# Side-chain changes in a minibinder against a DUF1918 protein

The target is a DUF1918 domain-containing protein from Actinomycetes.

Target sequence: MRAIVGDQLVQHGRVVGQHDQVSVVVEVMGTEGNPPYRVRFPDGHEAVMSPGPDCQIKHGDERQH

Starting binder sequence: SLSEKEIDKYSRLTINKLIDIASKNPNLKKYVKKLKKIKKIAETSEKGKKYKKFLASIYEAQGLEIDEERAENIIKGLQYQFGLNL

Backbone model:
Amino acid sequence: MRAIVGDQLVQHGRVVGQHDQVSVVVEVMGTEGNPPYRVRFPDGHEAVMSPGPDCQIKHGDERQH
Amino acid sequence: SLSEKEIDKYSRLTINKLIDIASKNPNLKKYVKKLKKIKKIAETSEKGKKYKKFLASIYEAQGLEIDEERAENIIKGLQYQFGLNL
């Protein structure tokens, strides 16, 4: 998994009907775009994440306004 | 890539540092007991291997230069990624 600052991490809901959880990469802590990442959630909370293959990355050019 | 021996060593250093920081900061003291449980699970079980890999990756990226804000962010990462009630 490789990300840059500004990319979105999308974590799909665990149960049917749950909305995806989205966060934005604000720091790449690993080398060459690799995790860990510091991310920011919509409510402003930040976390350090090392997401697995069940997490999708959306690059800035794929985001809708 | 880290060897199993490096993963064990680095994870222990990281979790011990997190416990130390949490013990010294009023906003983070609520995590001390649960961090100690995570440390024990990491040392004793297959479930703990993923905790060790996460903690070791923190050490690999930044060593032990962990301030209070970073420590909280790492603790929240444990909650979000592993479904832990911390």
């Amino acid at each position: 998994m490789r990300a840059i600052v500004g990319d979105q991490l999308v974590q799909h809901g665990r149960v049917v009907g749950q909305h995806d959880q989205v966060s934005v990469v604000v720091e790449v802590m690993g080398t060459e775009g690799n995790p860990p990442y510091r991310v920011r959630f919509p409510d402003g909370h930040e976390a350090v994440m090392s997401p697995g293959p069940d997490c999708q990355i959306k690059h800035g050019d794929e985001r809708q306004h | 890539s880290l060897s199993e021996k490096e993963i064990d060593k680095y994870s222990r250093l990281t979790i011990n540092k997190l416990i130390d920081i949490a013990s010294k900061n009023p906003n983070l003291k609520k995590y001390v007991k649960k961090l100690k449980k995570i440390k024990k699970i990491a040392e004793t079980s297959e479930k703990g291997k993923k905790y060790k890999k996460f903690l070791a990756s923190i050490y690999e990226a930044q060593g032990l230069e962990i301030d209070e804000e970073r420590a909280e962010n790492i603790i929240k990462g444990l909650q979000y990624q592993f479904g832990l009630n911390l």

Every structure here is a prediction, and every effect on binding is computed rather than measured.

1. What happens when the starting binder takes p.Phe54Ile in helix 3 and p.Arg70Tyr in helix 4? The mutant ranks far lower and has no reliable modelled position on the target, so the starting design remains the incumbent, the best design so far. In the incumbent, Phe54 rests on target Val48, Met49 and Ser50, while Arg70 forms a salt bridge with target Glu27 and lies against Met29. Isoleucine lacks the aromatic ring and tyrosine lacks the positive charge, so either loss could be responsible.

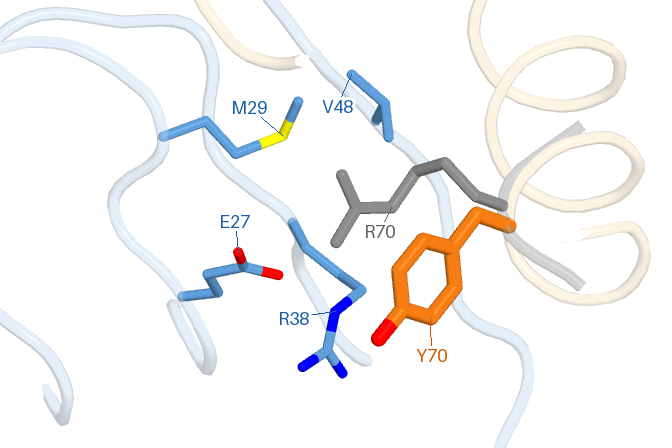
The p.Arg70Tyr change is laid onto the starting pose beside target Glu27, Met29, Arg38 and Val48, with the old side chain gray, the new one orange and the target's residues blue. In every panel, a dashed line is a polar contact in that particular model; the discussion ignores those that don't recur across predictions.

2. How do p.Arg70Ala and p.Gln81Glu, both in helix 4, fare together? By the model, this mutant is far less likely to bind than the incumbent, and its placement is uncertain. Alanine cannot pair with target Glu27. The binder's Gln81 sits against target Met49 and Ser50 and hydrogen-bonds to the Ser50 backbone. Glutamate has a similar shape but cannot donate a hydrogen bond, so both changes may remove a polar anchor.

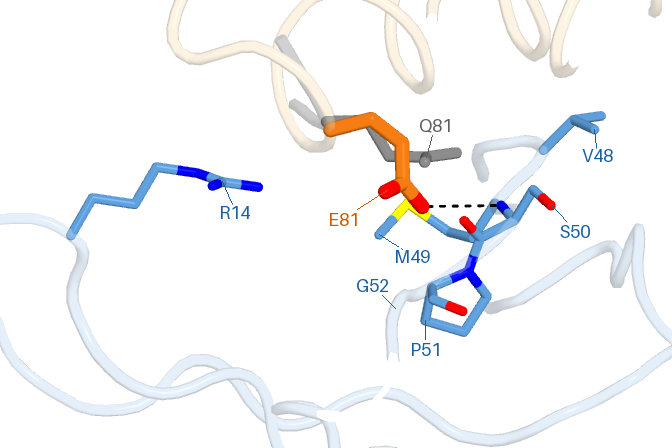
The p.Gln81Glu change is shown with target Arg14 and the stretch from Val48 to Gly52.

3. What comes of pairing p.Ser57Leu in helix 3 with p.Tyr80Val in helix 4? The pair underperforms badly in silico and yields no dependable complex. The incumbent's Ser57 only grazes target Pro36 and Ser50, whereas its Tyr80 lies against target Phe41 and Met49. Valine is probably too short to cover that hydrophobic patch, and leucine may crowd the space around the serine. The two effects cannot be separated here.

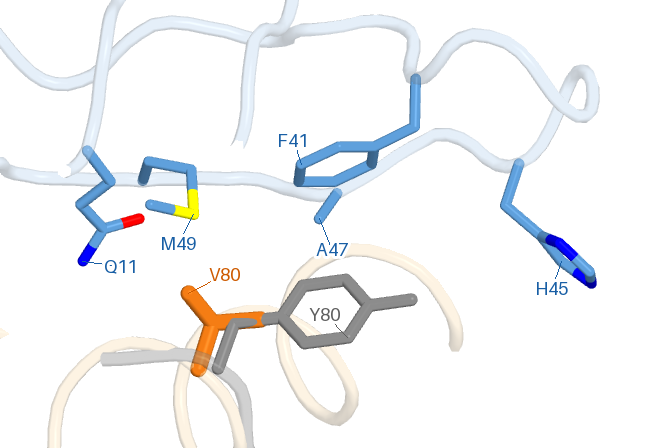
The p.Tyr80Val change is overlaid on the starting pose near target Gln11, Phe41, Ala47 and Met49.

4. Where does a mutant with p.Arg70Glu and p.Asn73Ser in helix 4 rank? It ranks far below the incumbent, and the model cannot place it with confidence. Reversing the charge at binder position 70 would set one acid against another, target Glu27. The binder's Asn73 contacts target Glu46 and Ala47, and its backbone hydrogen-bonds to that of Val48. Serine could keep the backbone bond in principle, but would offer less surface to the target strand.

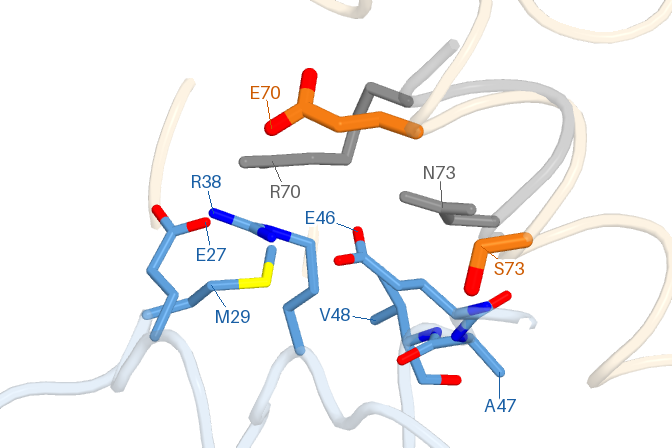
The p.Arg70Glu and p.Asn73Ser changes are laid onto the starting pose with target Glu27, Met29, Arg38 and Glu46 to Val48.

5. What is the effect of p.Ile74Arg with p.Lys76Ile, also in helix 4? Together they are predicted to destabilize the complex severely, leaving no trustworthy arrangement of the chains. In the incumbent, Ile74 meets target Val48 and Lys76 leans on target Ala47. Arginine would bring a long, charged side chain into a hydrophobic contact, which is a plausible cause, although the branched isoleucine at position 76 may also fit poorly.

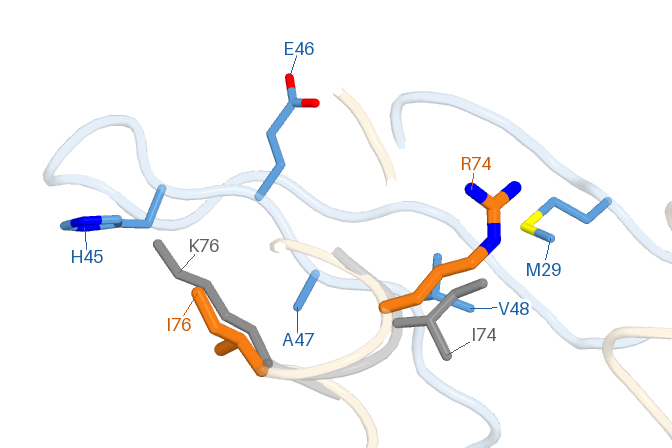
The p.Ile74Arg and p.Lys76Ile changes are overlaid on the starting pose beside target Met29 and His45 to Val48.

6. How does the binder respond to p.Ala61Leu in helix 3 plus p.Gln81Ser in helix 4? It becomes much less likely to bind, by the model, which finds no convincing way to seat it. The binder's small Ala61 fits against target Met29 and Pro36, where leucine may need too much room. Serine at position 81 would probably fall short of the target's Ser50 backbone, which glutamine reaches. Either change could account for the drop.

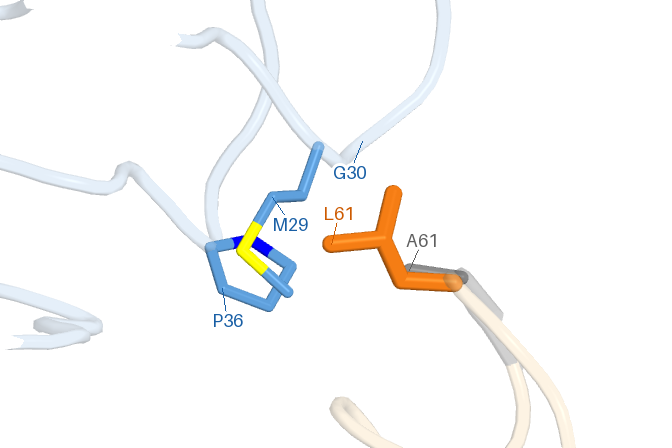
The p.Ala61Leu change is laid onto the starting pose next to target Met29, Gly30 and Pro36.

7. What does p.Asn73Lys do on its own? The mutant ranks far lower than the incumbent, with no well-defined binding position. A lysine near target Glu46 might look attractive, but target Arg38 is also in the neighborhood, and the two backbones meet here at target Val48. The likely reading is that compact asparagine suits this close approach better than a long, positive side chain does.

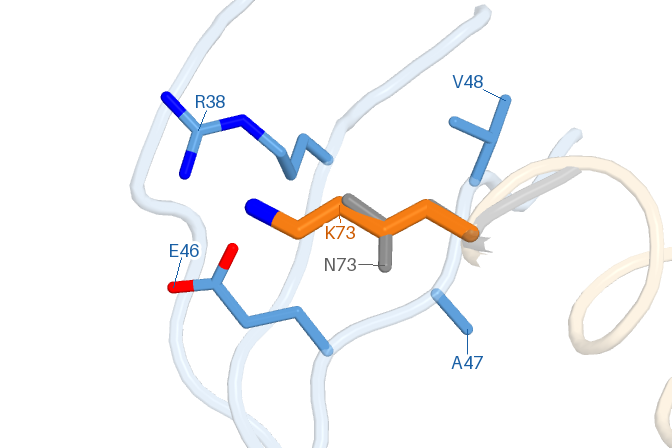
The p.Asn73Lys change is overlaid on the starting pose with target Arg38, Glu46, Ala47 and Val48.

8. What follows when p.Phe54Ile is combined with p.Gly83Glu, in a loop near the binder's C terminus? The mutant underperforms the incumbent by a wide margin in silico, and its modelled contacts are too uncertain to read. Isoleucine again removes the ring that covers target Val48 to Ser50. The binder's Gly83 only brushes target Arg14. Glutamate there might attract the arginine but would restrict the loop's backbone, and any benefit is too small to rescue the pair.

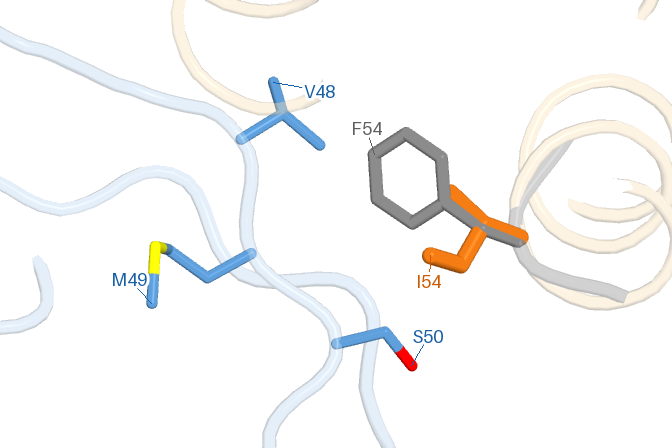
The p.Phe54Ile change is laid onto the starting pose against target Val48, Met49 and Ser50.

9. How does p.Ser57Thr alone compare with the incumbent? It is predicted to destabilize the complex greatly, and no credible placement emerges. Serine makes only glancing contact with target Pro36 and Ser50, so the contacts do not explain so large an effect. Threonine branches close to the backbone, which may be awkward in this part of helix 3.

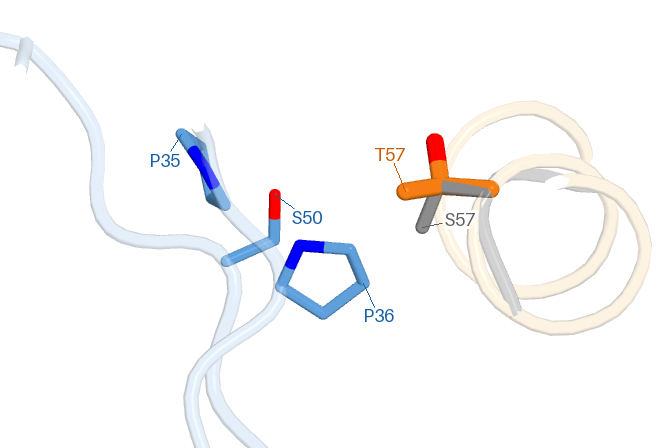
The p.Ser57Thr change is overlaid on the starting pose near target Pro35, Pro36 and Ser50.

10. What about p.Phe54Leu as a single change? By the model, the mutant is far less likely to bind, and it has no secure position on the target. Leucine is still hydrophobic, but it is smaller than phenylalanine and has no flat face to lay over target Val48, Met49 and Ser50. With no second change involved, the result suggests that this site needs the size and shape of a ring.

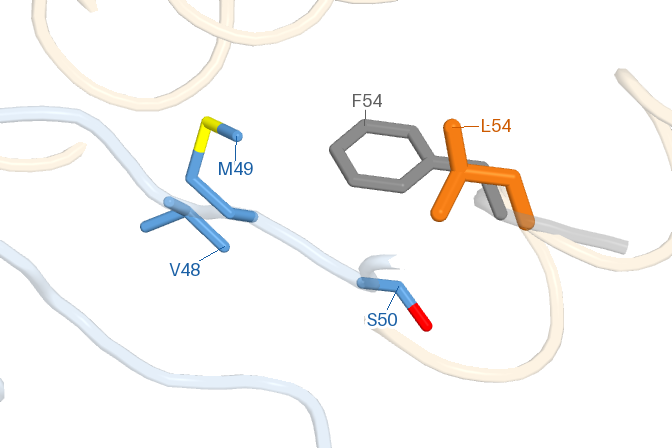
The p.Phe54Leu change is laid onto the starting pose beside target Val48, Met49 and Ser50.

11. Where do p.Arg70Lys and p.Gln81Glu leave the design? They leave it ranked far below the incumbent, without a reliable complex. Lysine keeps the positive charge but may not match arginine's reach toward target Glu27. Glutamate again lacks the amide that can donate to the backbone of target Ser50. Both mutants containing p.Gln81Glu also alter binder Arg70, so neither position can be singled out.

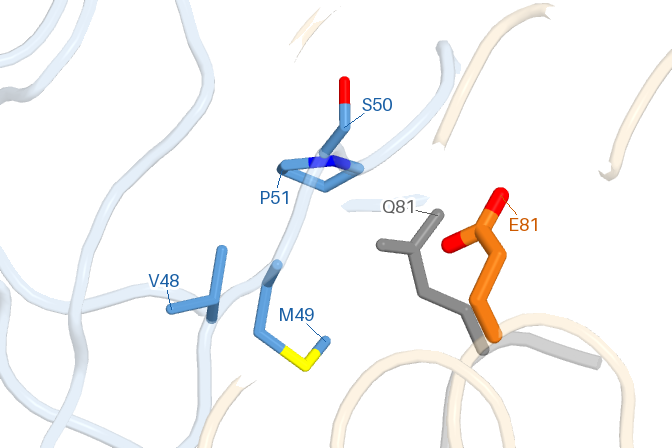
The p.Gln81Glu change is overlaid on the starting pose with target Val48, Met49, Ser50 and Pro51.

12. What happens with p.Ser57Asp in helix 3 and p.Lys76Asn in helix 4? The mutant ranks higher and becomes the incumbent, so both changes are carried forward. Asn76 keeps the contact with target Ala47 and adds a hydrogen bond to the backbone of target Glu46, a natural role for a short amide beside a strand. Asp57, like serine, only skims target Pro36 and Ser50. Elsewhere, binder Ile58 shifts from target Pro36 to Val48, and binder Gln62 settles against target Met29. The new hydrogen bond may explain the gain, but neither change is tested alone.

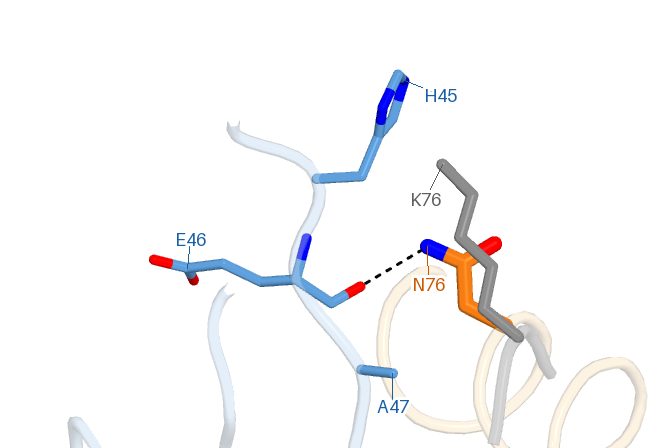
The p.Lys76Asn change is shown beside target His45, Glu46 and Ala47.

13. What does p.Gln62Ser in helix 3 do to this incumbent? The mutant ranks about the same, and the change is not kept. Glutamine rests against target Met29, which the shorter serine hardly reaches, while binder Asp57 gains a hydrogen bond to target Ser50. Either the glutamine contact contributes little or the two differences offset each other.

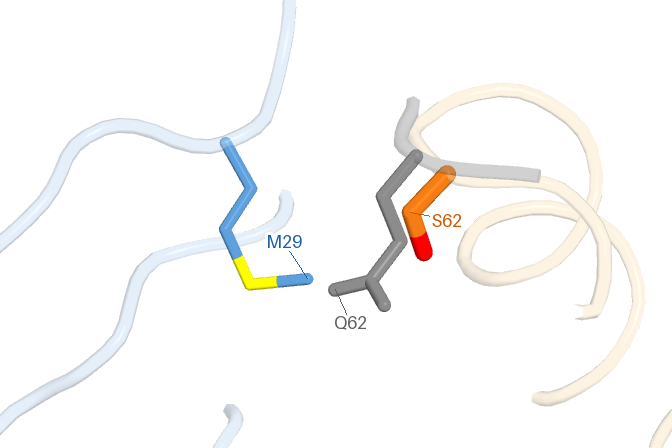
The p.Gln62Ser change is shown next to target Met29.

14. How does the incumbent fare with p.Phe54Tyr? The mutant outperforms it in silico and takes its place, carrying Tyr54 forward with Asp57 and Asn76. In the previous incumbent, phenylalanine touches target Val48 and Met49. Tyrosine keeps both, reaches target Ser50 and hydrogen-bonds to the Val48 backbone. Binder Asp57 also closes in on target Ser50 and hydrogen-bonds to it. Keeping the ring while adding a hydroxyl appears to suit a strand that offers both hydrophobic side chains and polar backbone. The gain comes even though binder Gln62 loses its contact with target Met29 and binder Lys50 approaches the similarly charged target Arg14.

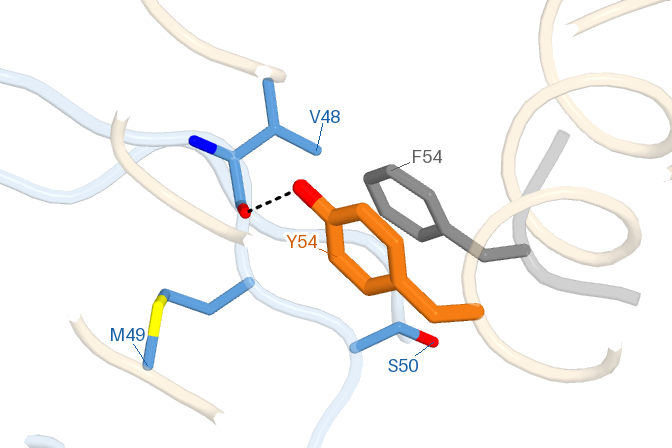
The p.Phe54Tyr change is shown with target Val48, Met49 and Ser50.

15. What is the effect of p.Ala61Leu by itself on the new incumbent? It is predicted to destabilize the complex sharply, so alanine stays. Leucine still touches target Met29 and Pro36, and binder Tyr80 picks up a contact with target Ala47. However, binder Tyr54 parts from target Met49, and binder Asp57 loses both its packing and its hydrogen bond with target Ser50. The larger side chain seems to act as a wedge, disturbing contacts further along helix 3.

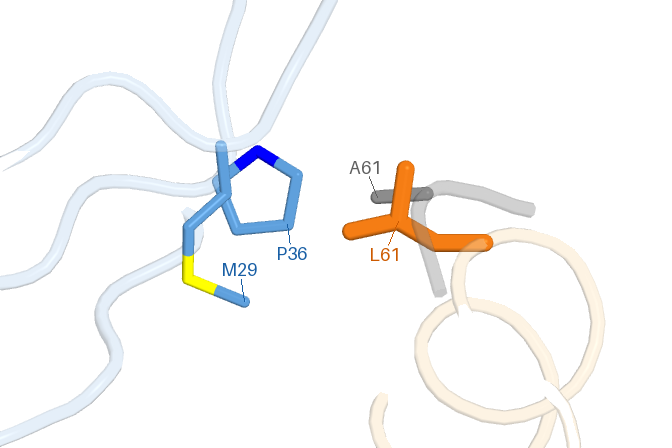
The p.Ala61Leu change is shown against target Met29 and Pro36.

16. And what comes of p.Tyr54Thr? The mutant is far less likely to bind than the incumbent, by the model, and cannot be placed reliably. Threonine has a hydroxyl, but it is probably too short to reach the backbone of target Val48 or to cover Val48, Met49 and Ser50 as tyrosine does. This fits the isoleucine and leucine results, which also point to a need for an aromatic ring.

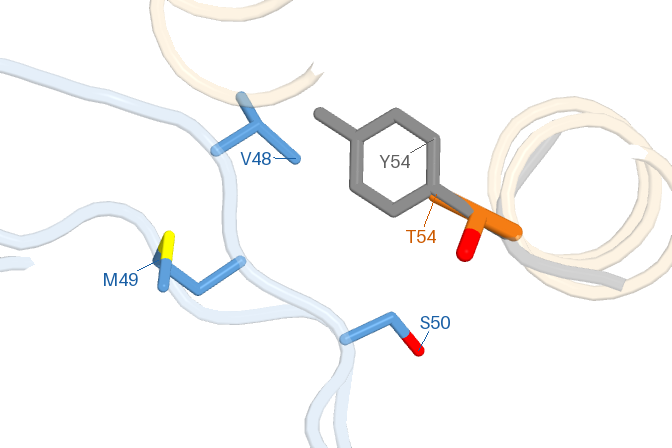
The p.Tyr54Thr change is laid onto the incumbent's pose beside target Val48, Met49 and Ser50.

The best design overall is mutant 14, which carries p.Phe54Tyr, p.Ser57Asp and p.Lys76Asn and ranks far higher than the starting binder.

Final binder sequence: SLSEKEIDKYSRLTINKLIDIASKNPNLKKYVKKLKKIKKIAETSEKGKKYKKYLADIYEAQGLEIDEERAENIINGLQYQFGLNL

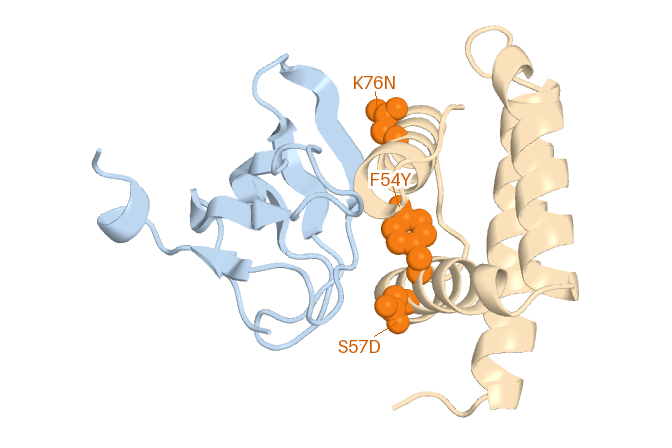
The whole final complex is shown with the target pale blue, the binder pale orange and the side chains that differ from the start as orange spheres.

The predictions favor a binder whose helices 3 and 4 cover the target from Glu46 to Ser50, packing against its side chains while hydrogen-bonding to its backbone. The clearest preferences come from single changes: an aromatic ring at binder position 54, with tyrosine best among those tried, a small alanine at 61 and a compact asparagine at 73. Asp57 and Asn76 are favored as a pair, bonding in the final model to target Ser50 and the Glu46 backbone respectively. Binder position 62 accepts either glutamine or serine.

Paired changes give less certain support for keeping binder Arg70 opposite target Glu27, a hydrophobic Ile74 on target Val48, an aromatic Tyr80 over target Phe41 and Met49, and the amide of Gln81 at the target's Ser50 backbone. The predictions argue against losing the ring at 54, threonine at 57, added bulk at 61 and lysine at 73. Even swaps that look conservative can be very costly in this modelled interface, so a side chain's shape and reach deserve as much attention as its chemical class.